# Designing a minibinder against zingipain-2

Zingipain-2 is a papain-like cysteine protease from ginger. The site considered here is formed mostly by loops, and it mixes aromatic side chains with polar and charged ones.

The target sequence, which may cover one domain of the protein: DDLPDSIDWRENGAVVPVKNQGGCGSCWAFSTVAAVEGINQIVTGDLISLSEQQLVDCTTANHGCRGGWMNPAFQFIVNNGGINSEETYPYRGQDGICNSTVNAPVVSIDSYENVPSHNEQSLQKAVANQPVSVTMDAAGRDFQLYRSGIFTGSCNISANHALTVVGYGTENDKDFWIVKNSWGKNWGESGYIRAERNIENPDGKCGITRFASYPVKKGTN

The starting design, a helical minibinder of 87 residues: DELEELIEDAEEAIEEGDFYDILFDIEDIASDLFEDDDFSEETKEEIEELYELSDEVYDFLFNENDKDEEEFLKYVKKRFKKFLKRR

Backbone model:
């Protein structure tokens, strides 16, 4: 297949600035939102910052600040007819009650799909089309204290954190993923981590290929 | 301790049949075992078994399958009990 050697969805205007989940374990909502923000810009041309709080409050299969998965959050957006902007349902960094009176979706998706697991080529193919939600093992010291460069530090493959891959590339013959975190701009490379790509383990660096998914959007709504 | 609390969380999720939490809790246990001390060959095998179980739960939840929910839950419960017995 003719996949590009590199892609960076930030350069295409498909990525909003890095956000901060704070003390709420809502990484799954930030990962979901970043993926939806991305596909919406790609399909419609509009980059709109979307509401993590609506997902925290309203995705009943998940547990808000105690954690969750991106798949049910995508499904909520499908079932709800879309998701609010960040402005109309702002982030509060804590659990809340689903507020139906402010529900005013501005972006919709048709469905979501899972990337075939344990396969970095499958992830690369998906990322070549749009930002993709992933999980990574972020509990270790090397990840927590990451500052810059291509991350080759210690991690396993546990799915304890959710993030969004916004690109990939190669620097000095070392392949990497460009991954948007939700720990603010002061962590890593302005809120991003470049994680080693095409490693021996088919689960990828820090398990990045285990539980990847992305929203499907066919219309301009 | 933290591991005992994580195991209790997993057992509760299994009792309730909450596959999203089962997946969460199994992954947390594996993460705790990896980050903690006594990293023997037996511990490595235990972690791999947890990852395998997690992959199966994920597939059940999010990929096409014809598995019966009640029977799959019994399978998950049996697999988790085997993990507990090895400890």
């Amino acid at each position: 297949d003719d996949l590009p050697d590199s892609i960076d969805w930030r350069e295409n205007g498909a990525v909003v600035p890095v956000k901060n989940q704070g003390g709420c374990g809502s990484c799954w909502a930030f990962s979901t939102v970043a993926a939806v923000e991305g596909i919406n810009q790609i399909v419609t041309g509009d980059l709109i910052s979307l509401s993590e709080q609506q997902l925290v409050d309203c995705t009943t299969a998940n547990h808000g600040c105690r954690g969750g998965w991106m798949n049910p959050a995508f499904q909520f957006i499908v079932n709800n007819g879309g998701i609010n902007s960040e402005e109309t349902y702002p982030y509060r960094g804590q659990d809340g009650i689903c507020n139906s009176t402010v529900n005013a979706p501005v972006v919709s998706i048709d469905s979501y799909e899972n990337v075939p697991s344990h396969n970095e080529q499958s992830l690369q193919k998906a990322v070549a089309n749009q930002p993709v939600s992933v999980t990574m093992d972020a509990a270790g010291r090397d990840f927590q204290l990451y500052r810059s460069g291509i991350f080759t530090g210690s991690c396993n493959i546990s799915a304890n954190h959710a993030l969004t891959v916004v690109g990939y590339g190669t620097e000095n013959d070392k392949d990497f993923w460009i991954v948007k975190n939700s720990w603010g701009k002061n962590w890593g490379e302005s809120g991003y981590i470049r994680a080693e790509r095409n490693i021996e383990n088919p689960d990828g660096k820090c398990g990045i290929t285990r539980f990847a998914s992305y929203p499907v959007k066919k219309g301009t709504n | 301790d933290e591991l005992e609390e994580l195991i209790e969380d997993a057992e509760e999720a299994i009792e309730e049949g909450d596959f999203y939490d089962i997946l969460f809790d199994i992954e947390d246990i594996a993460s705790d075992l990896f980050e903690d001390d006594d990293f023997s060959e037996e511990t490595k095998e235990e972690i791999e078994e947890l990852y395998e179980l997690s992959d199966e739960v994920y597939d059940f939840l999010f990929n096409e399958n014809d598995k019966d929910e009640e029977e799959f839950l019994k399978y998950v419960k049996k697999r988790f009990k085997k993990f507990l017995k090895r400890r």

Helix 2 of the binder runs from the target's H63 and W69 to its loop around S158. Helix 3 faces that same loop, along with the target's R210, F211 and N114. All structures and changes in binding described here are computed predictions, and none has been confirmed by measurement.

Each candidate carries one or more mutations in the binder and is compared with the reference, the best design up to that point. At first, the reference is the starting design.

## The face formed by helices 2 and 3

What happens when L23Y, E27Y, Y51K and D55F are made together? In the reference, L23 rests against the target's W69, E27 and D55 form salt bridges with the target's R210, and Y51 hydrogen-bonds to the target's N156 and S158. The candidate ranks far lower, and the calculation cannot place it reliably on the target. Removing both acids while putting a lysine near the target's arginine is a plausible cause, but no single mutation can be blamed.

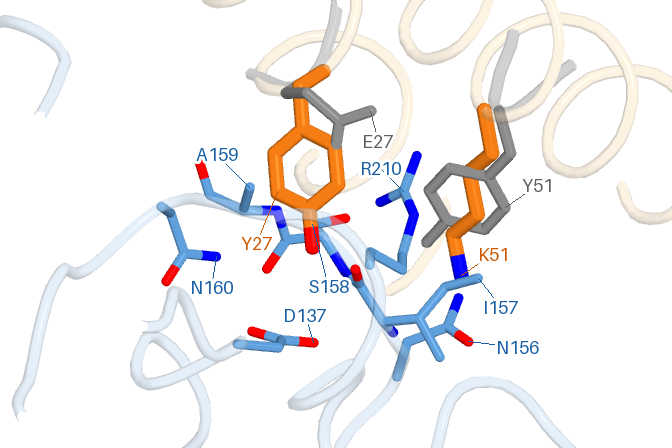
E27Y and Y51K are overlaid on the reference pose, with old side chains in gray, new ones in orange and target residues, including N156, S158 and R210, in blue. The close-ups each come from a single predicted structure, whose polar contacts are dashed; the text counts only contacts that most of the models share.

What does E27K do alone? Besides pairing with the target's R210, the glutamate hydrogen-bonds to the backbone of target A159 and lies against that residue and target F211. Predicted binding is much weaker, with no dependable binding geometry. Lysine reverses the charge and cannot accept a backbone hydrogen bond, so it probably gives up both polar interactions while repelling the arginine.

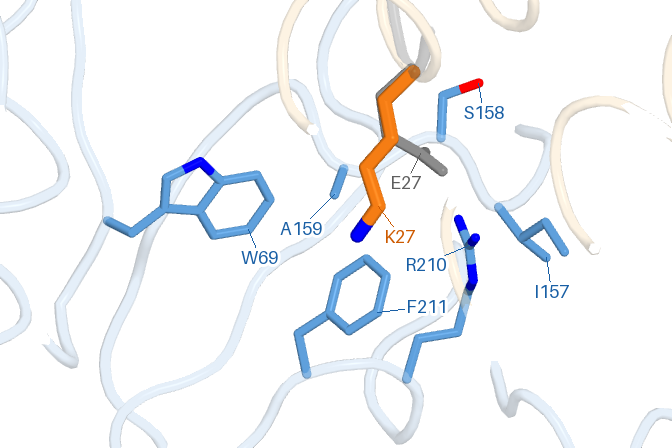
E27K is overlaid on the reference pose near the target's A159, R210 and F211.

How does Y58I fare on helix 3? The tyrosine hydrogen-bonds to the target's N114 and touches both that residue and target F211. The calculation strongly disfavors this mutation and settles on no clear placement. Isoleucine is shorter and lacks a hydroxyl, which suggests that the ring's reach, its polar tip or both are needed here.

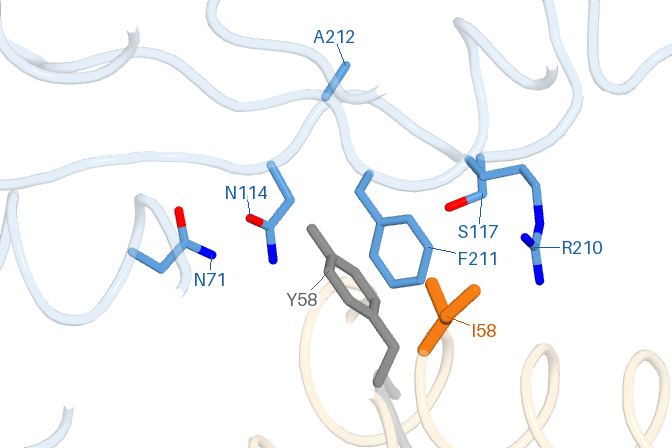
Y58I is shown with the target's N71, N114 and F211.

What about combining Y20M, S31L, Y51W and F62L? Y20 sits among the target's A61, W69 and P72, and S31 hydrogen-bonds to target N160. Y51 lies along the target's N156 to S158, while F62 meets target N71 and N114. Predicted affinity decreases sharply, and the complex is too uncertain for new contacts to be read. Lost aromatic surfaces, lost hydroxyls and added bulk could all contribute.

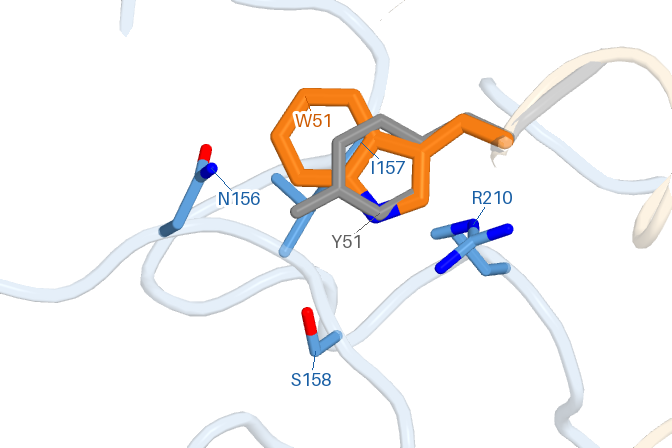
Y51W is overlaid on the reference pose beside the target's N156, I157, S158 and R210.

Where do F24L, E27D, E35I and S54E lead? F24 contacts the target's G67 and W69, E27 spans target A159 and R210, E35 is near the similarly charged target D137, and S54 grazes target R210. The modelled interface deteriorates greatly. D27 still bonds to the backbone of target A159 and adds a bond to target S158, but the salt bridge to target R210 passes from position 27 to E54. L24 touches the target's G68 and W69, and I35 finds no stable partner. A bridge from position 54 may be a poor substitute for one from 27, although the smaller side chain at 24 could matter too.

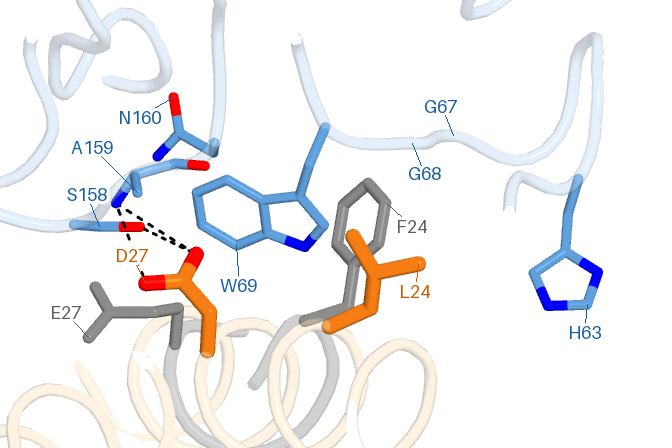
E27D and F24L are shown with the target's G68, W69, S158 and A159.

How does the binder respond to D21L, E27Y, S31H and I47Y? D21 hydrogen-bonds to the target's H63, E27 pairs with target R210, S31 bonds to target N160, and I47 only brushes target N156. This candidate ranks much lower and has no trustworthy pose. Replacing several polar partners with bulkier or greasier groups probably breaks the match to the target's loops, though the effects cannot be separated.

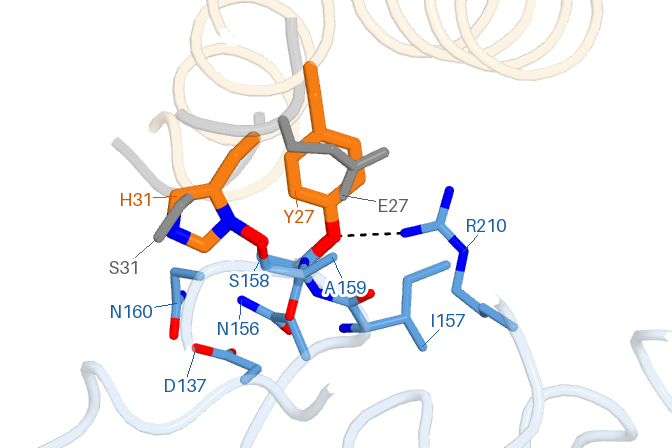
E27Y and S31H appear beside the target's D137, S158, N160 and R210.

What follows from E27I, D28N, E35W and F62Y? E27 holds the target's A159 and R210, D28 has no lasting contact, E35 lies near target D137, and F62 leans on target N71. Predicted binding is far weaker, and no reliable arrangement emerges. Every candidate that replaces E27 has fallen steeply, consistent with a need for glutamate, but only E27K tests that position alone.

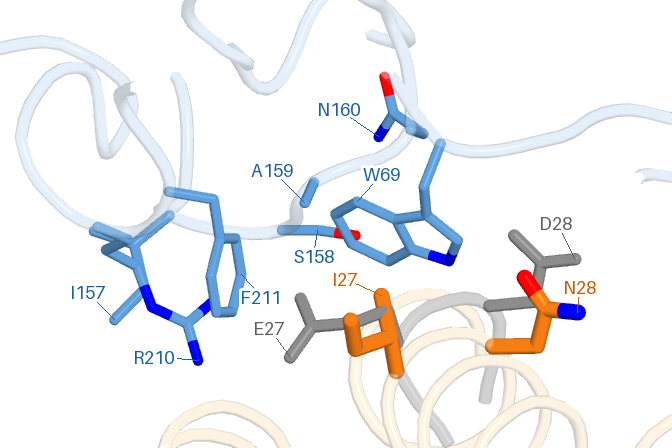
E27I and D28N are drawn with the target's W69, A159, R210 and F211.

## Around the target's S158, R210 and W69

What is the effect of Y51I by itself? The tyrosine hydrogen-bonds to the target's N156 and S158 and also presses against target I157 and R210. Predicted affinity increases, and this candidate becomes the reference. I51 keeps the contacts with target I157 and R210 without either hydrogen bond. The binder's F34 shifts from target C155 toward target I157 and S158, and its Y58 gains a bond to target N71. A smaller residue may let the helices settle more comfortably against the loop, outweighing the lost bonds.

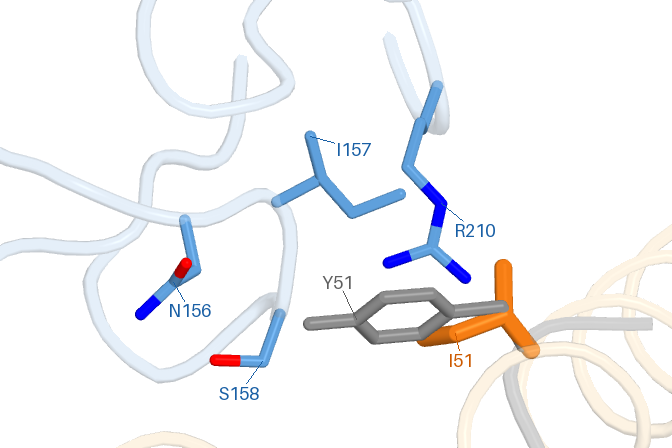
Y51I is shown against the target's N156, I157, S158 and R210.

With I51 in place, what does D55W bring? In this reference, the aspartate forms a salt bridge with the target's R210 and a hydrogen bond with its H118. The candidate ranks lower. W55 exchanges both interactions for a hydrogen bond to target S117, while the binder's S54 picks up one to target R210. A large, mostly nonpolar ring probably suits the arginine's surroundings less well than a compact polar group does.

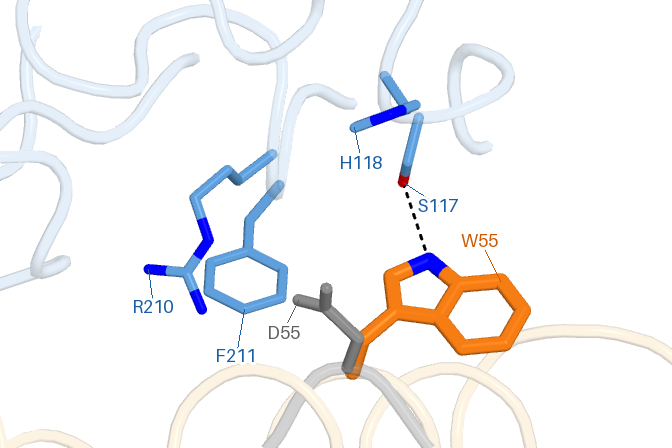
D55W is shown among the target's S117, H118, R210 and F211.

What happens with L23R, where the leucine lies against the target's W69? The calculation disfavors it by a wide margin. R23 still touches that tryptophan, but contacts shift elsewhere: among other changes, the binder's Y20 leaves target A61 and its D55 loses the bond to target H118. One likely cost is burying a long, charged side chain where leucine offers a compact nonpolar fit.

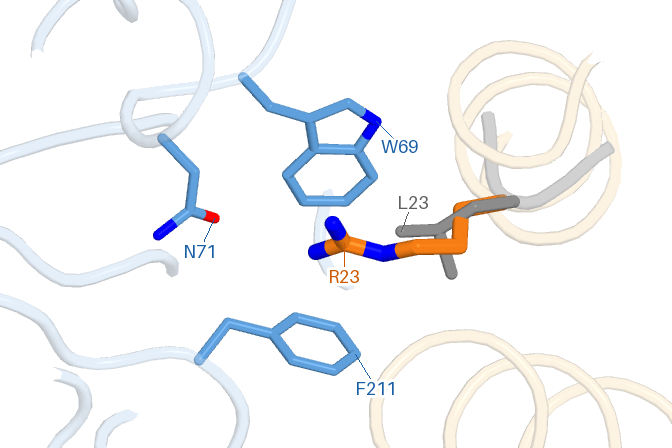
L23R is drawn with the target's W69, N71 and F211.

How does A30Y compare, given that the alanine only just reaches the target's S158? Predicted binding is weaker. Y30 makes fuller contact with that serine, but the binder's F34 loses its own contact with it, and I51 parts from target R210. The new ring appears to gain its contact at its neighbors' expense.

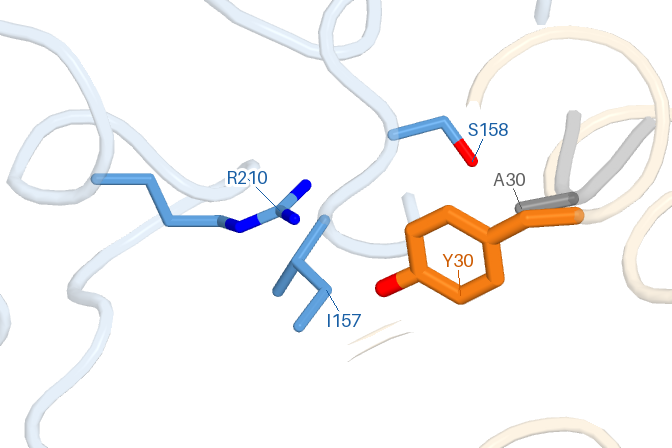
A30Y appears next to the target's I157, S158 and R210.

What does I51H change, when the isoleucine sits against the target's I157 and R210? The modelled interface improves, and H51 is carried forward. Histidine retains both contacts and adds a hydrogen bond to target S158 and a backbone hydrogen bond with target R210. Backbone bonds also form between binder Y20 and target W69, and between binder S31 and target S158. Histidine seems to supply polar bonding in a ring small enough for this space.

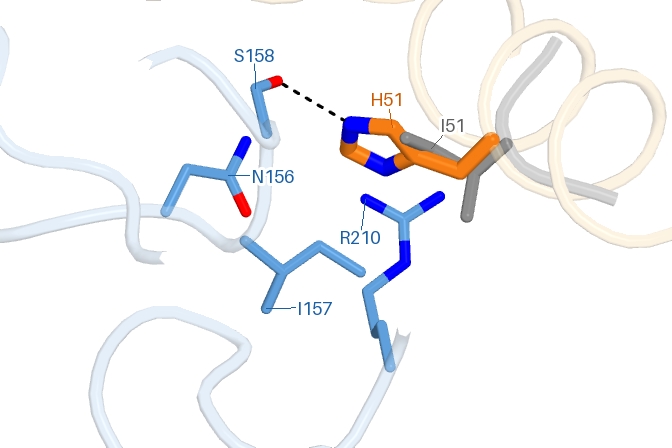
I51H is shown with the target's N156, I157, S158 and R210.

And what of H51W? The histidine touches the target's I157 and hydrogen-bonds with its S158 and R210. Predicted affinity decreases steeply, so H51 stays. Tryptophan keeps all those interactions and even reaches target N156, so the contacts alone do not explain the drop. Crowding is a reasonable guess, since isoleucine and histidine both rank above the larger tyrosine as well.

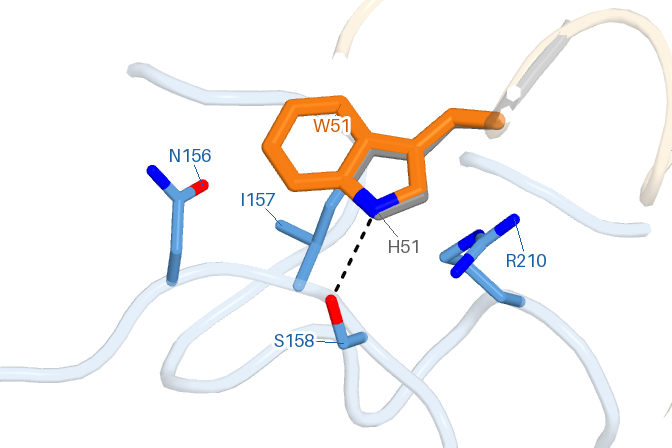
H51W is drawn beside the target's N156, I157, S158 and R210.

## Across the interface and out to its edges

What comes of F24Y, F34Y, E35L and S54G together? F24 lies on the target's G67 and W69, and F34 on its C155 and N156. E35 touches target A139 close to the acidic target D137, while S54 skims target R210. The calculation favors this candidate, and all four mutations enter the reference. Both tyrosines preserve the ring contacts and add hydrogen bonds, Y24 to the backbone of target R66 and Y34 to target S154. L35 meets target A139 without a negative charge, and G54 makes only glancing contact. The new bonds and the relief of repulsion may both help, but the credit belongs to the set.

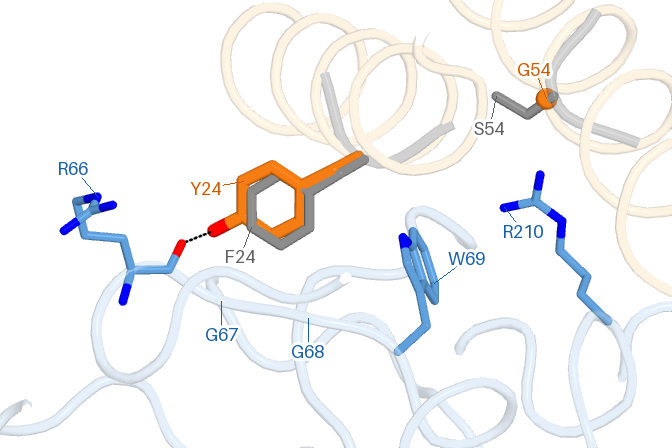
F24Y and S54G are shown with the target's R66, G67, W69 and R210.

How does D55N affect the design, given the aspartate's salt bridge to the target's R210? Predicted binding is about the same, and the reference keeps D55. N55 hydrogen-bonds to the same arginine. Taken with D55W, this suggests that a small polar partner matters more here than the charge itself.

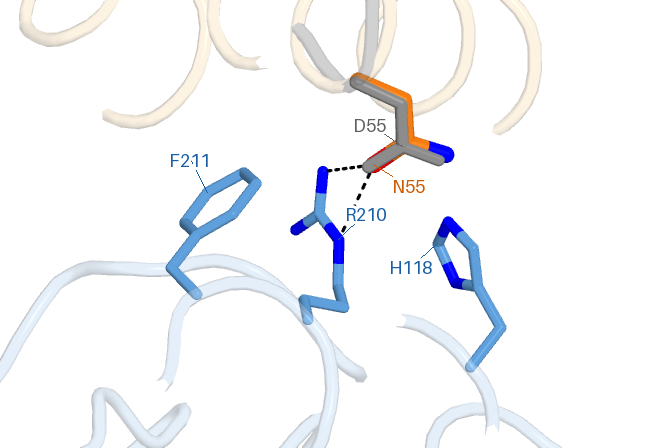
D55N appears with the target's H118, R210 and F211.

What results from G54A, D55E, L61I and F72M? G54 lightly brushes the target's R210 and F211, D55 pairs with that arginine, and neither L61 nor F72 consistently meets the target. The candidate ranks lower. E55 keeps the salt bridge and bonds to target H118, but it also approaches the negative charge of target D203. The binder's F62 loses its contact with target P72 and its backbone bond to target N114. The longer acid may reach into repulsion, although the other mutations could alter how the helices fit together.

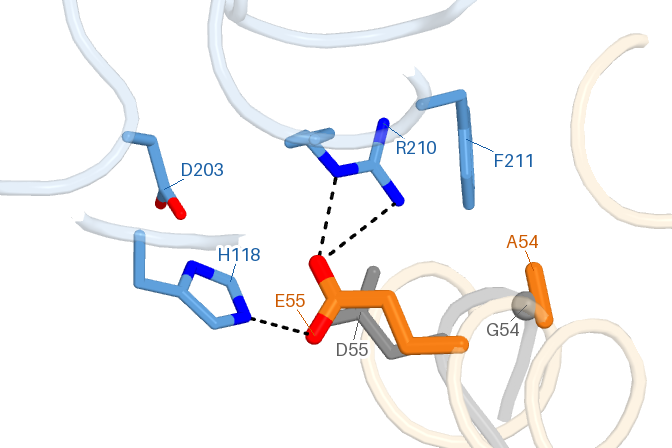
D55E and G54A are drawn with the target's H118, D203, R210 and F211.

What does F62T do? The phenylalanine rests on the target's N71 and P72 and shares a backbone hydrogen bond with target N114. The ranking is essentially unchanged, and F62 is retained. T62 touches target N114 in place of those interactions, and the binder's N63 loses its hydrogen bond to the same residue. These contacts at the end of helix 3 apparently contribute little on balance.

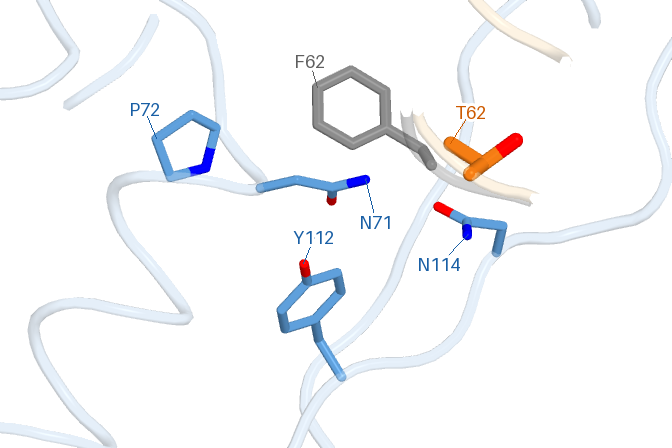
F62T is shown near the target's N71, P72, Y112 and N114.

What about Y75D, on helix 4, where the tyrosine has no persistent contact with the target? Predicted affinity stays about level, and the mutation is not kept. The aspartate finds no target partner either, which probably explains why so large a chemical change makes so little difference.

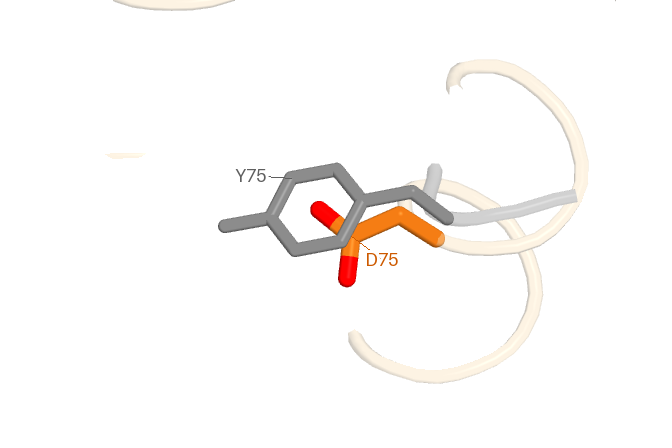
Y75D is shown with no target residue close enough to be drawn.

## The interface as a whole

The best design overall carries F24Y, F34Y, E35L, Y51H and S54G, and it ranks far higher than the starting design, with a confidently predicted interface.

Its sequence: DELEELIEDAEEAIEEGDFYDILYDIEDIASDLYLDDDFSEETKEEIEELHELGDEVYDFLFNENDKDEEEFLKYVKKRFKKFLKRR

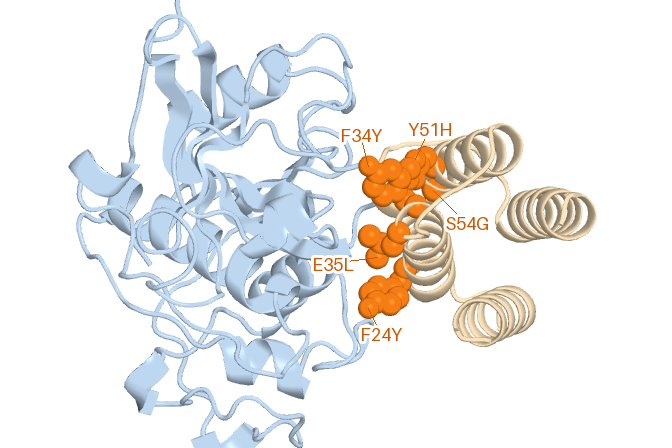
The whole final complex shows the target in pale blue and the binder in pale orange, with side chains that differ from the start as orange spheres.

At the center of the site, the predictions favor a glutamate at binder position 27, able to reach both the target's R210 and the backbone of its A159. They prefer leucine to arginine at 23, against target W69, and tyrosine to isoleucine at 58, between target N114 and F211. Position 51 does best with a medium-sized side chain that can hydrogen-bond to target S158, histidine being the best of those tried. Position 55 suits a short polar partner for target R210, either aspartate or asparagine.

Farther out, tyrosines at binder positions 24 and 34, leucine at 35 and glycine at 54 are favored as a group. The binder's Y20, D21 and S31 also make contacts, but none is tested alone, while positions 62 and 75 each tolerate the single mutation tried. The predictions argue against positive charge at 23 or 27, against large rings at 30, 51 or 55 and, more tentatively, against acids that reach toward the target's D137 or D203. On this surface they favor side chains that fit the available space and meet a complementary partner.